# Tuning a minibinder against a LytTR-type domain

The target was an HTH LytTR-type domain-containing protein from Alteromonadaceae, possibly a single domain of the full protein. Its binding site combined helix, strand and loop residues and was rich in arginine and lysine. The binder was a helical miniprotein of 92 residues.

Target sequence: MNKSAQSFVVYKGRSKAVINAQDIIYVRVNGNYLEIHTKESSYLMRKTMKEIETQLAADQFIRIHRSYIVRRSEIHTICRNSLEAKMQNNQRLRIGKKYLKSLPHFHQAESNKMS

Starting binder: NNSEEELEEMVELLSKIQSLISELMESDDDEEQKILIEKIEELIDKYPELTSEFSEEMEEAKELVKENDDDAIQKGQFLVFDVKEEVERRLQ

The binder met the site mainly through the end of its first helix, the loop after it, and its fourth helix. The first two lay against the target's Val29, His65, Arg66, Ser67 and Arg94. The fourth helix ran from the target's Arg63, Arg66, Lys98 and Tyr99, past Thr48 and Lys50, to Gly31, Asn32 and Arg46.

All structures and effects here were computed, with outcomes taken from interface scores rather than experiments. Each mutant was built on and compared with the current lead, initially the starting design. Every substitution was in the binder.

## Asparagine 2 to leucine, phenylalanine 81 to histidine

The score was essentially unchanged, and the starting design remained the lead. Loop position 2 made no lasting contact with either side chain. In the fourth helix, His81 lay against the target's Asn32 as phenylalanine had and added a hydrogen bond to it, with no evident net benefit.

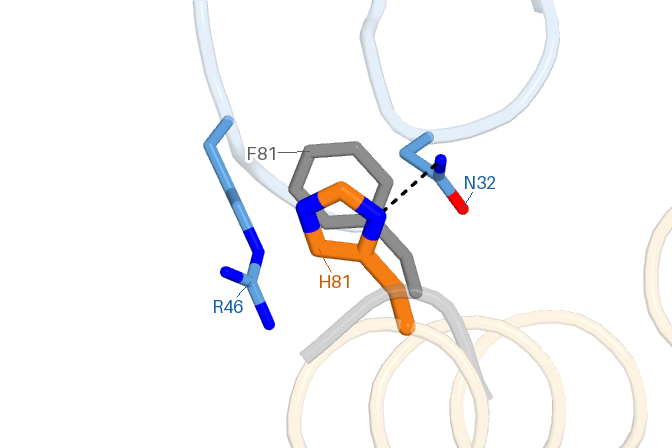
Phenylalanine 81 to histidine near the target's Asn32 and Arg46, with the old side chain in gray, the new one in orange and target residues in blue. Throughout, dashed lines are the polar contacts of just the one model drawn; the text counts only contacts that most of the models share.

## Aspartate 71 to glutamate, glutamine 77 to leucine

This mutant was inferior by the score. In the fourth helix, Glu71 kept the salt bridge to the target's Arg63 but traded a hydrogen bond with the Lys50 backbone for one with Thr48. Leu77 still touched the target's Gly31 but could not hydrogen bond to its backbone as glutamine had. Either change might have been responsible.

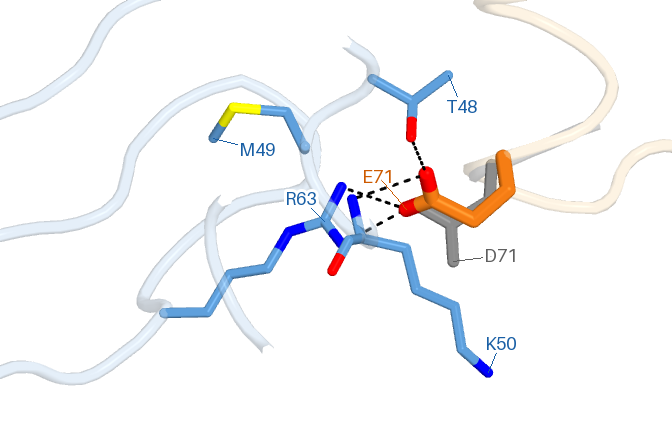
Aspartate 71 to glutamate beside the target's Thr48, Lys50 and Arg63.

## Glutamine 74 to aspartate, phenylalanine 81 to proline

The modelled interface deteriorated. The contacts did not explain why: Asp74, in the fourth helix, kept glutamine's backbone hydrogen bond to the target's Met49 and added one to Lys50, while the binder's Glu85 gained a salt bridge with Arg46. Pro81 still touched the target's Asn32, but proline lacks a backbone NH and may have strained the helix.

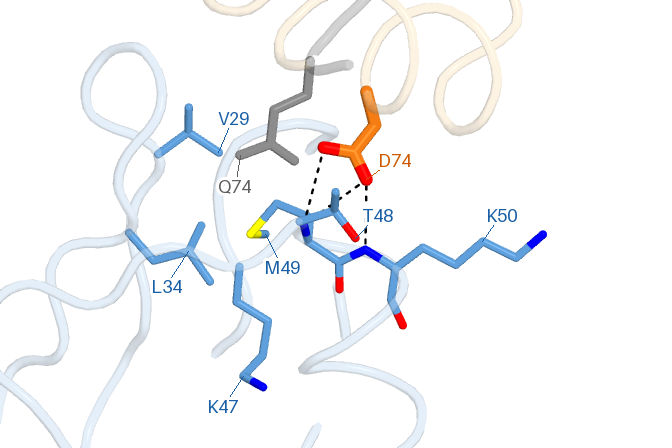
Glutamine 74 to aspartate with the target's Thr48, Met49 and Lys50.

## Aspartate 70 to methionine, aspartate 71 to glycine

These substitutions were expected to hurt badly, and the binder could no longer be placed reliably. Asp70, in the fourth helix, had formed salt bridges with the target's Arg66 and Lys98 and a hydrogen bond with Tyr99, while Asp71 had paired with Arg63. Removing both negative charges from this basic patch probably took away an anchor.

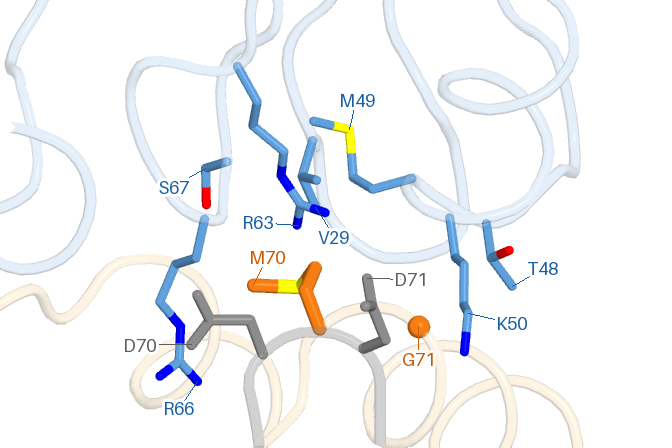
Aspartate 70 to methionine and aspartate 71 to glycine near the target's Lys50, Arg63 and Arg66.

## Aspartate 71 to proline, aspartate 82 to histidine

By the score, this mutant was far inferior. No dependable bound structure emerged. The two aspartates had tied opposite ends of the fourth helix to the target's Arg63 and Arg46, and neither replacement offered a negative charge. Proline may also have disturbed the backbone.

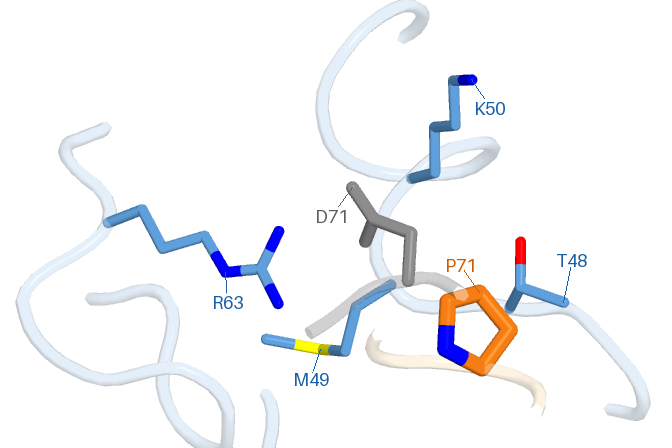
Aspartate 71 to proline facing the target's Thr48, Lys50 and Arg63.

## Asparagine 68 to tyrosine, isoleucine 73 to glutamine

The modelled interface deteriorated sharply. Both original residues had only grazed the target's Arg66. Tyr68, in a binder loop, now brushed the target's Lys98, and Gln73, in the fourth helix, hydrogen bonded to Arg66. Farther away, the binder's Met25 lost the target's Val29 and its Glu26 lost Arg94. The binder may have shifted, though these contacts hardly accounted for so large a drop.

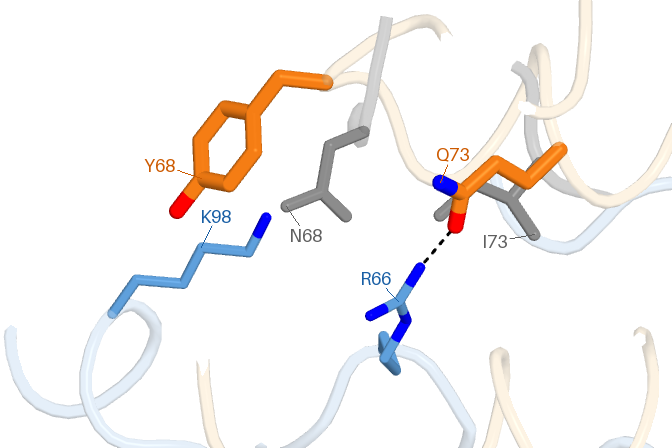
Asparagine 68 to tyrosine and isoleucine 73 to glutamine by the target's Arg66 and Lys98.

## Aspartate 28 to glycine, aspartate 70 to asparagine

This pair was expected to hurt severely, and the binder's position became uncertain. Asp28, in the loop after the first helix, had bonded to the target's His65 and Arg94, which glycine has no side chain to reach. Asn70 preserved aspartate's shape but not the charge that had attracted the target's Arg66 and Lys98.

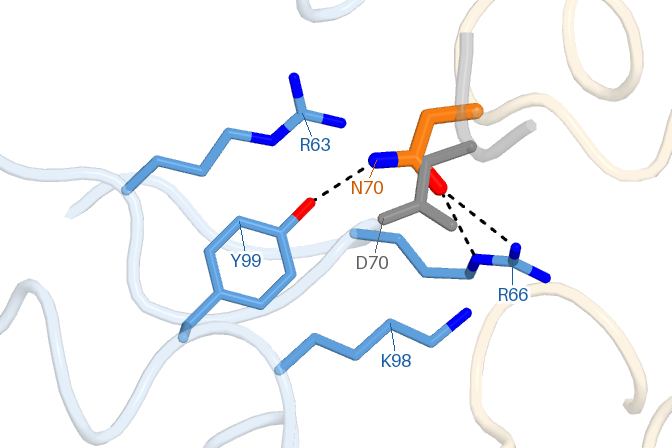
Aspartate 70 to asparagine among the target's Arg63, Arg66, Lys98 and Tyr99.

## Aspartate 71 to isoleucine, aspartate 82 to asparagine

The result was far inferior by the score, with no trustworthy placement of the binder. The partners of the target's Arg63 and Arg46 were again removed together, this time without proline. That pointed toward lost charge as a shared cause, without showing which position mattered more.

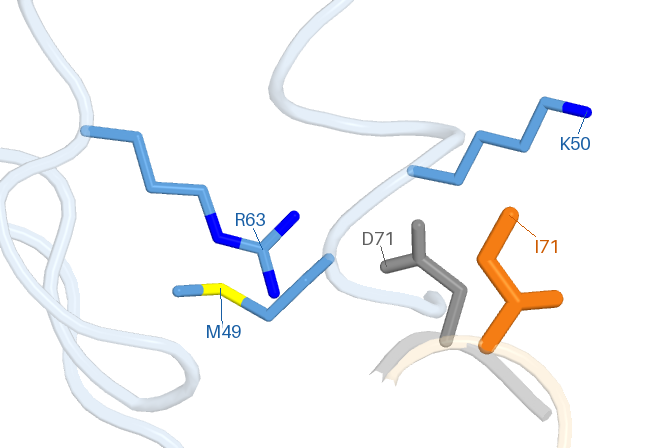
Aspartate 71 to isoleucine next to the target's Met49, Lys50 and Arg63.

## Glutamine 33 to isoleucine, phenylalanine 81 to asparagine

These changes were expected to hurt. Position 33, in the second helix, only skimmed the target's Arg66 before and after. Asn81 stayed against the target's Asn32 and added a hydrogen bond, as histidine had. The contacts gave no clear reason for the decline.

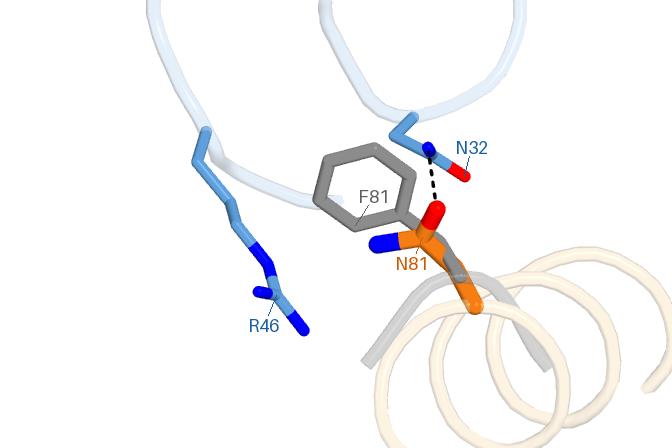
Phenylalanine 81 to asparagine near the target's Asn32 and Arg46.

## Glutamine 77 to methionine, phenylalanine 81 to serine

The modelled interface improved, and this mutant became the current lead. Met77 gave up the hydrogen bond to the target's Gly31 backbone but lay across both Gly31 and Asn32, while Ser81 still touched Asn32. A flexible methionine with a small neighbor one turn away may have fitted this loop more closely, although neither was tested alone. The binder's Glu26 also lost its salt bridge to the target's Arg94, pairing instead with Arg28.

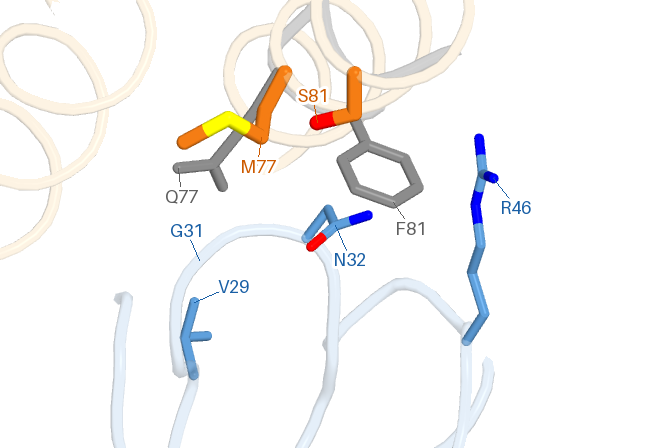
Glutamine 77 to methionine and phenylalanine 81 to serine at the target's Gly31 and Asn32.

## Aspartate 70 to glutamate, phenylalanine 78 to tyrosine

Against the new lead, this mutant was far inferior by the score. Glu70 kept aspartate's partners and also reached the target's Arg63. In the fourth helix, Phe78 had rested on the target's Asn32, Arg46, Lys47 and Thr48; tyrosine hydrogen bonded to the Lys47 backbone but left Thr48. The binder's Asp28 and Asp71 lost their salt bridges, and its Met25 came off Arg66, suggesting that the slightly larger side chains had unseated other contacts.

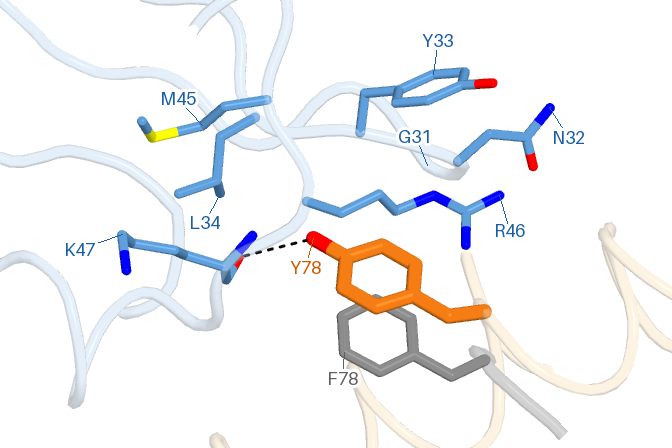
Phenylalanine 78 to tyrosine against the target's Asn32, Arg46 and Lys47.

## Leucine 24 to valine, methionine 77 to leucine

The modelled interface deteriorated. Position 24, in the first helix, bonded to the target's Arg66 through its backbone, and valine preserved that link. Leu77 touched the target's Gly31 but no longer Asn32, and the binder's Asp71 lost its hydrogen bond to Lys50. Both mutants carrying Leu77 had now fallen behind, perhaps because branched leucine reached less of the loop.

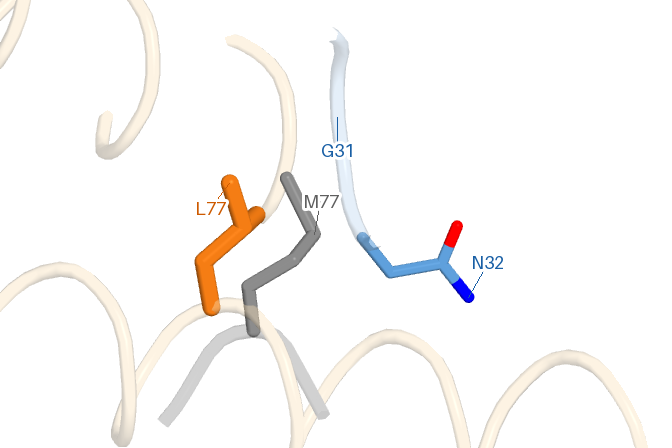
Methionine 77 to leucine beside the target's Gly31 and Asn32.

## Methionine 25 to leucine, aspartate 70 to asparagine

This combination was expected to hurt greatly. In the first helix, Leu25 kept the backbone hydrogen bond to the target's Ser67 but lost methionine's packing against Val29 and Arg66. Asn70 hydrogen bonded to the target's Arg66 and Tyr99 but could form no salt bridges. The target's Arg66 thus lost both a nonpolar neighbor and a countercharge.

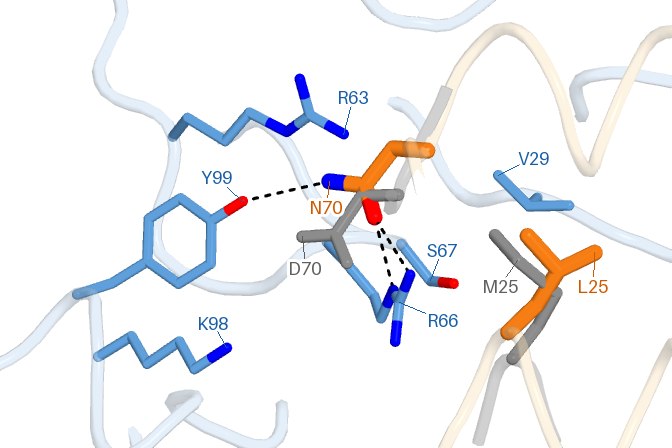
Aspartate 70 to asparagine and methionine 25 to leucine around the target's Val29, Arg66, Lys98 and Tyr99.

## Isoleucine 73 to lysine, phenylalanine 78 to isoleucine

The score marked this mutant as inferior. Lys73 lost isoleucine's faint contact with the target's Arg66 and brought positive charge toward a basic surface. Ile78 retained only Asn32 of the four target residues that phenylalanine had covered, so the broad ring seemed the better fit.

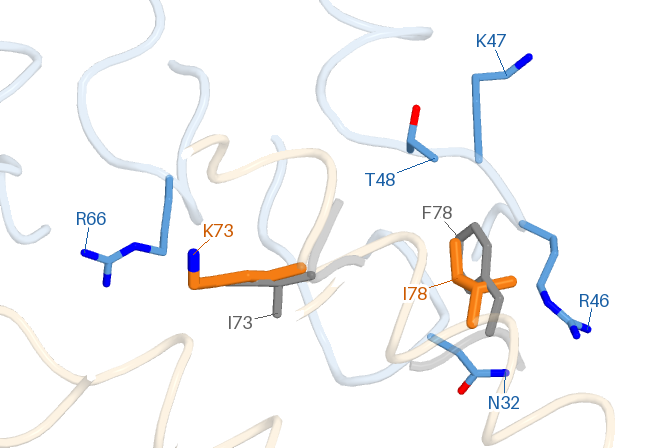
Phenylalanine 78 to isoleucine and isoleucine 73 to lysine near the target's Asn32, Arg46, Lys47, Thr48 and Arg66.

## Methionine 25 to glutamate, aspartate 71 to glutamine

Here the modelled interface deteriorated. Like leucine, Glu25 kept only the backbone bond to the target's Ser67, and its charge found no partner. Neutral Gln71 hydrogen bonded to the target's Thr48 but gave up the salt bridge to Arg63. The binder's Asp70 picked up that arginine while releasing Lys98.

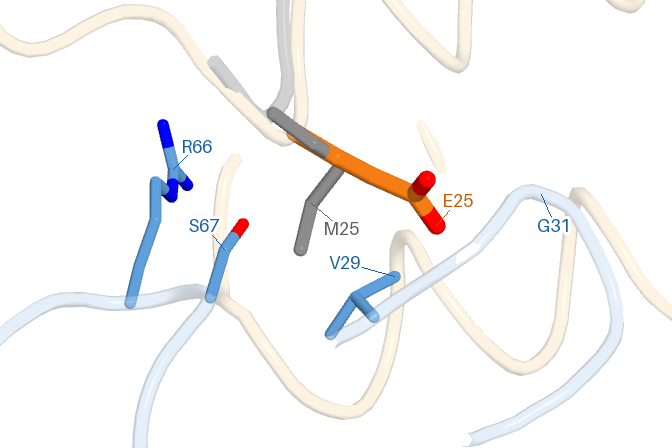
Methionine 25 to glutamate by the target's Val29, Arg66 and Ser67.

## Glutamate 26 to valine, asparagine 68 to aspartate

The pair was expected to hurt. At the end of the first helix, Val26 lost glutamate's salt bridge to the target's Arg28 and made no lasting contact in its place. The binder's Asp68 turned a glancing contact with the target's Lys98 into a salt bridge, which apparently did not compensate.

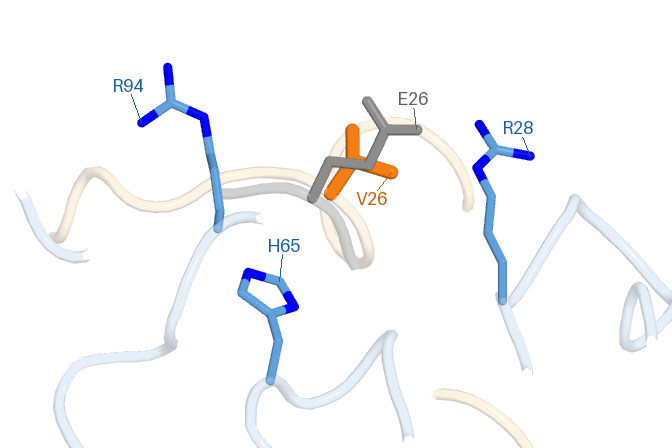
Glutamate 26 to valine near the target's Arg28, His65 and Arg94.

## Glutamate 26 to methionine, aspartate 71 to glutamate

This mutant was superior by the score and became the current lead. Met26 also gave up the target's Arg28, but unlike the shorter valine it settled against the target's Tyr68 ring. Glu71 lay on the target's Thr48 and formed a salt bridge with Lys50, despite nearing the like charge of Glu51. The binder's Asp70 switched from Lys98 to Arg63, its Asn68 hydrogen bonded to Arg66, and its Met25 lost Val29.

Glu71 had earlier appeared in an inferior mutant, so either its effect depended on its surroundings or its companion substitutions decided the outcomes.

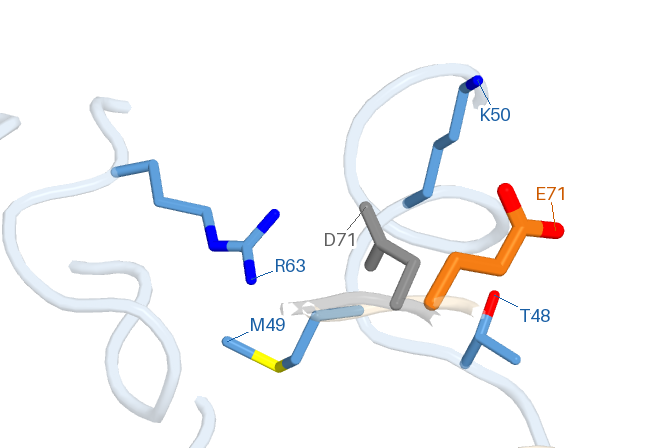
Aspartate 71 to glutamate with the target's Thr48, Met49, Lys50 and Arg63.

## The final design

That last mutant was the best overall, far superior to the start by the score and with a confidently predicted interface. It carried four substitutions: glutamate 26 to methionine, aspartate 71 to glutamate, glutamine 77 to methionine and phenylalanine 81 to serine.

Final binder: NNSEEELEEMVELLSKIQSLISELMMSDDDEEQKILIEKIEELIDKYPELTSEFSEEMEEAKELVKENDDEAIQKGMFLVSDVKEEVERRLQ

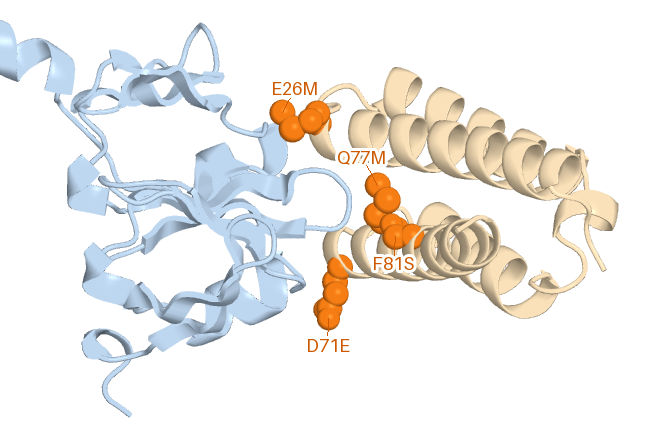
The final complex, with the target in pale blue, the binder in pale orange and side chains that differ from the start as orange spheres.

## What this target wants from a binder

Substitutions always came in pairs, so preferences at single positions remained inferences. The predictions favored acidic binder residues facing the target's basic ones: Asp28 at Arg94, Asp70 at Arg63 and Arg66, Glu71 at Lys50, and Asp82 at Arg46. Every mutant that altered Asp70 fared much worse, even with glutamate.

Between these charges, the predictions favored methionine at binder positions 25, 26 and 77, against the target's Arg66, Tyr68 and Gly31–Asn32 loop respectively. They also favored Phe78 across the target's Asn32 and Arg46 to Thr48, Gln74 at the Met49 backbone, and a small serine at 81 alongside Met77.

They argued against removing acidic anchors, placing proline in the fourth helix, or using branched side chains where methionine or phenylalanine covered more of the target. An extra hydrogen bond or salt bridge was no guarantee of a better modelled interface, especially when established contacts were lost with it.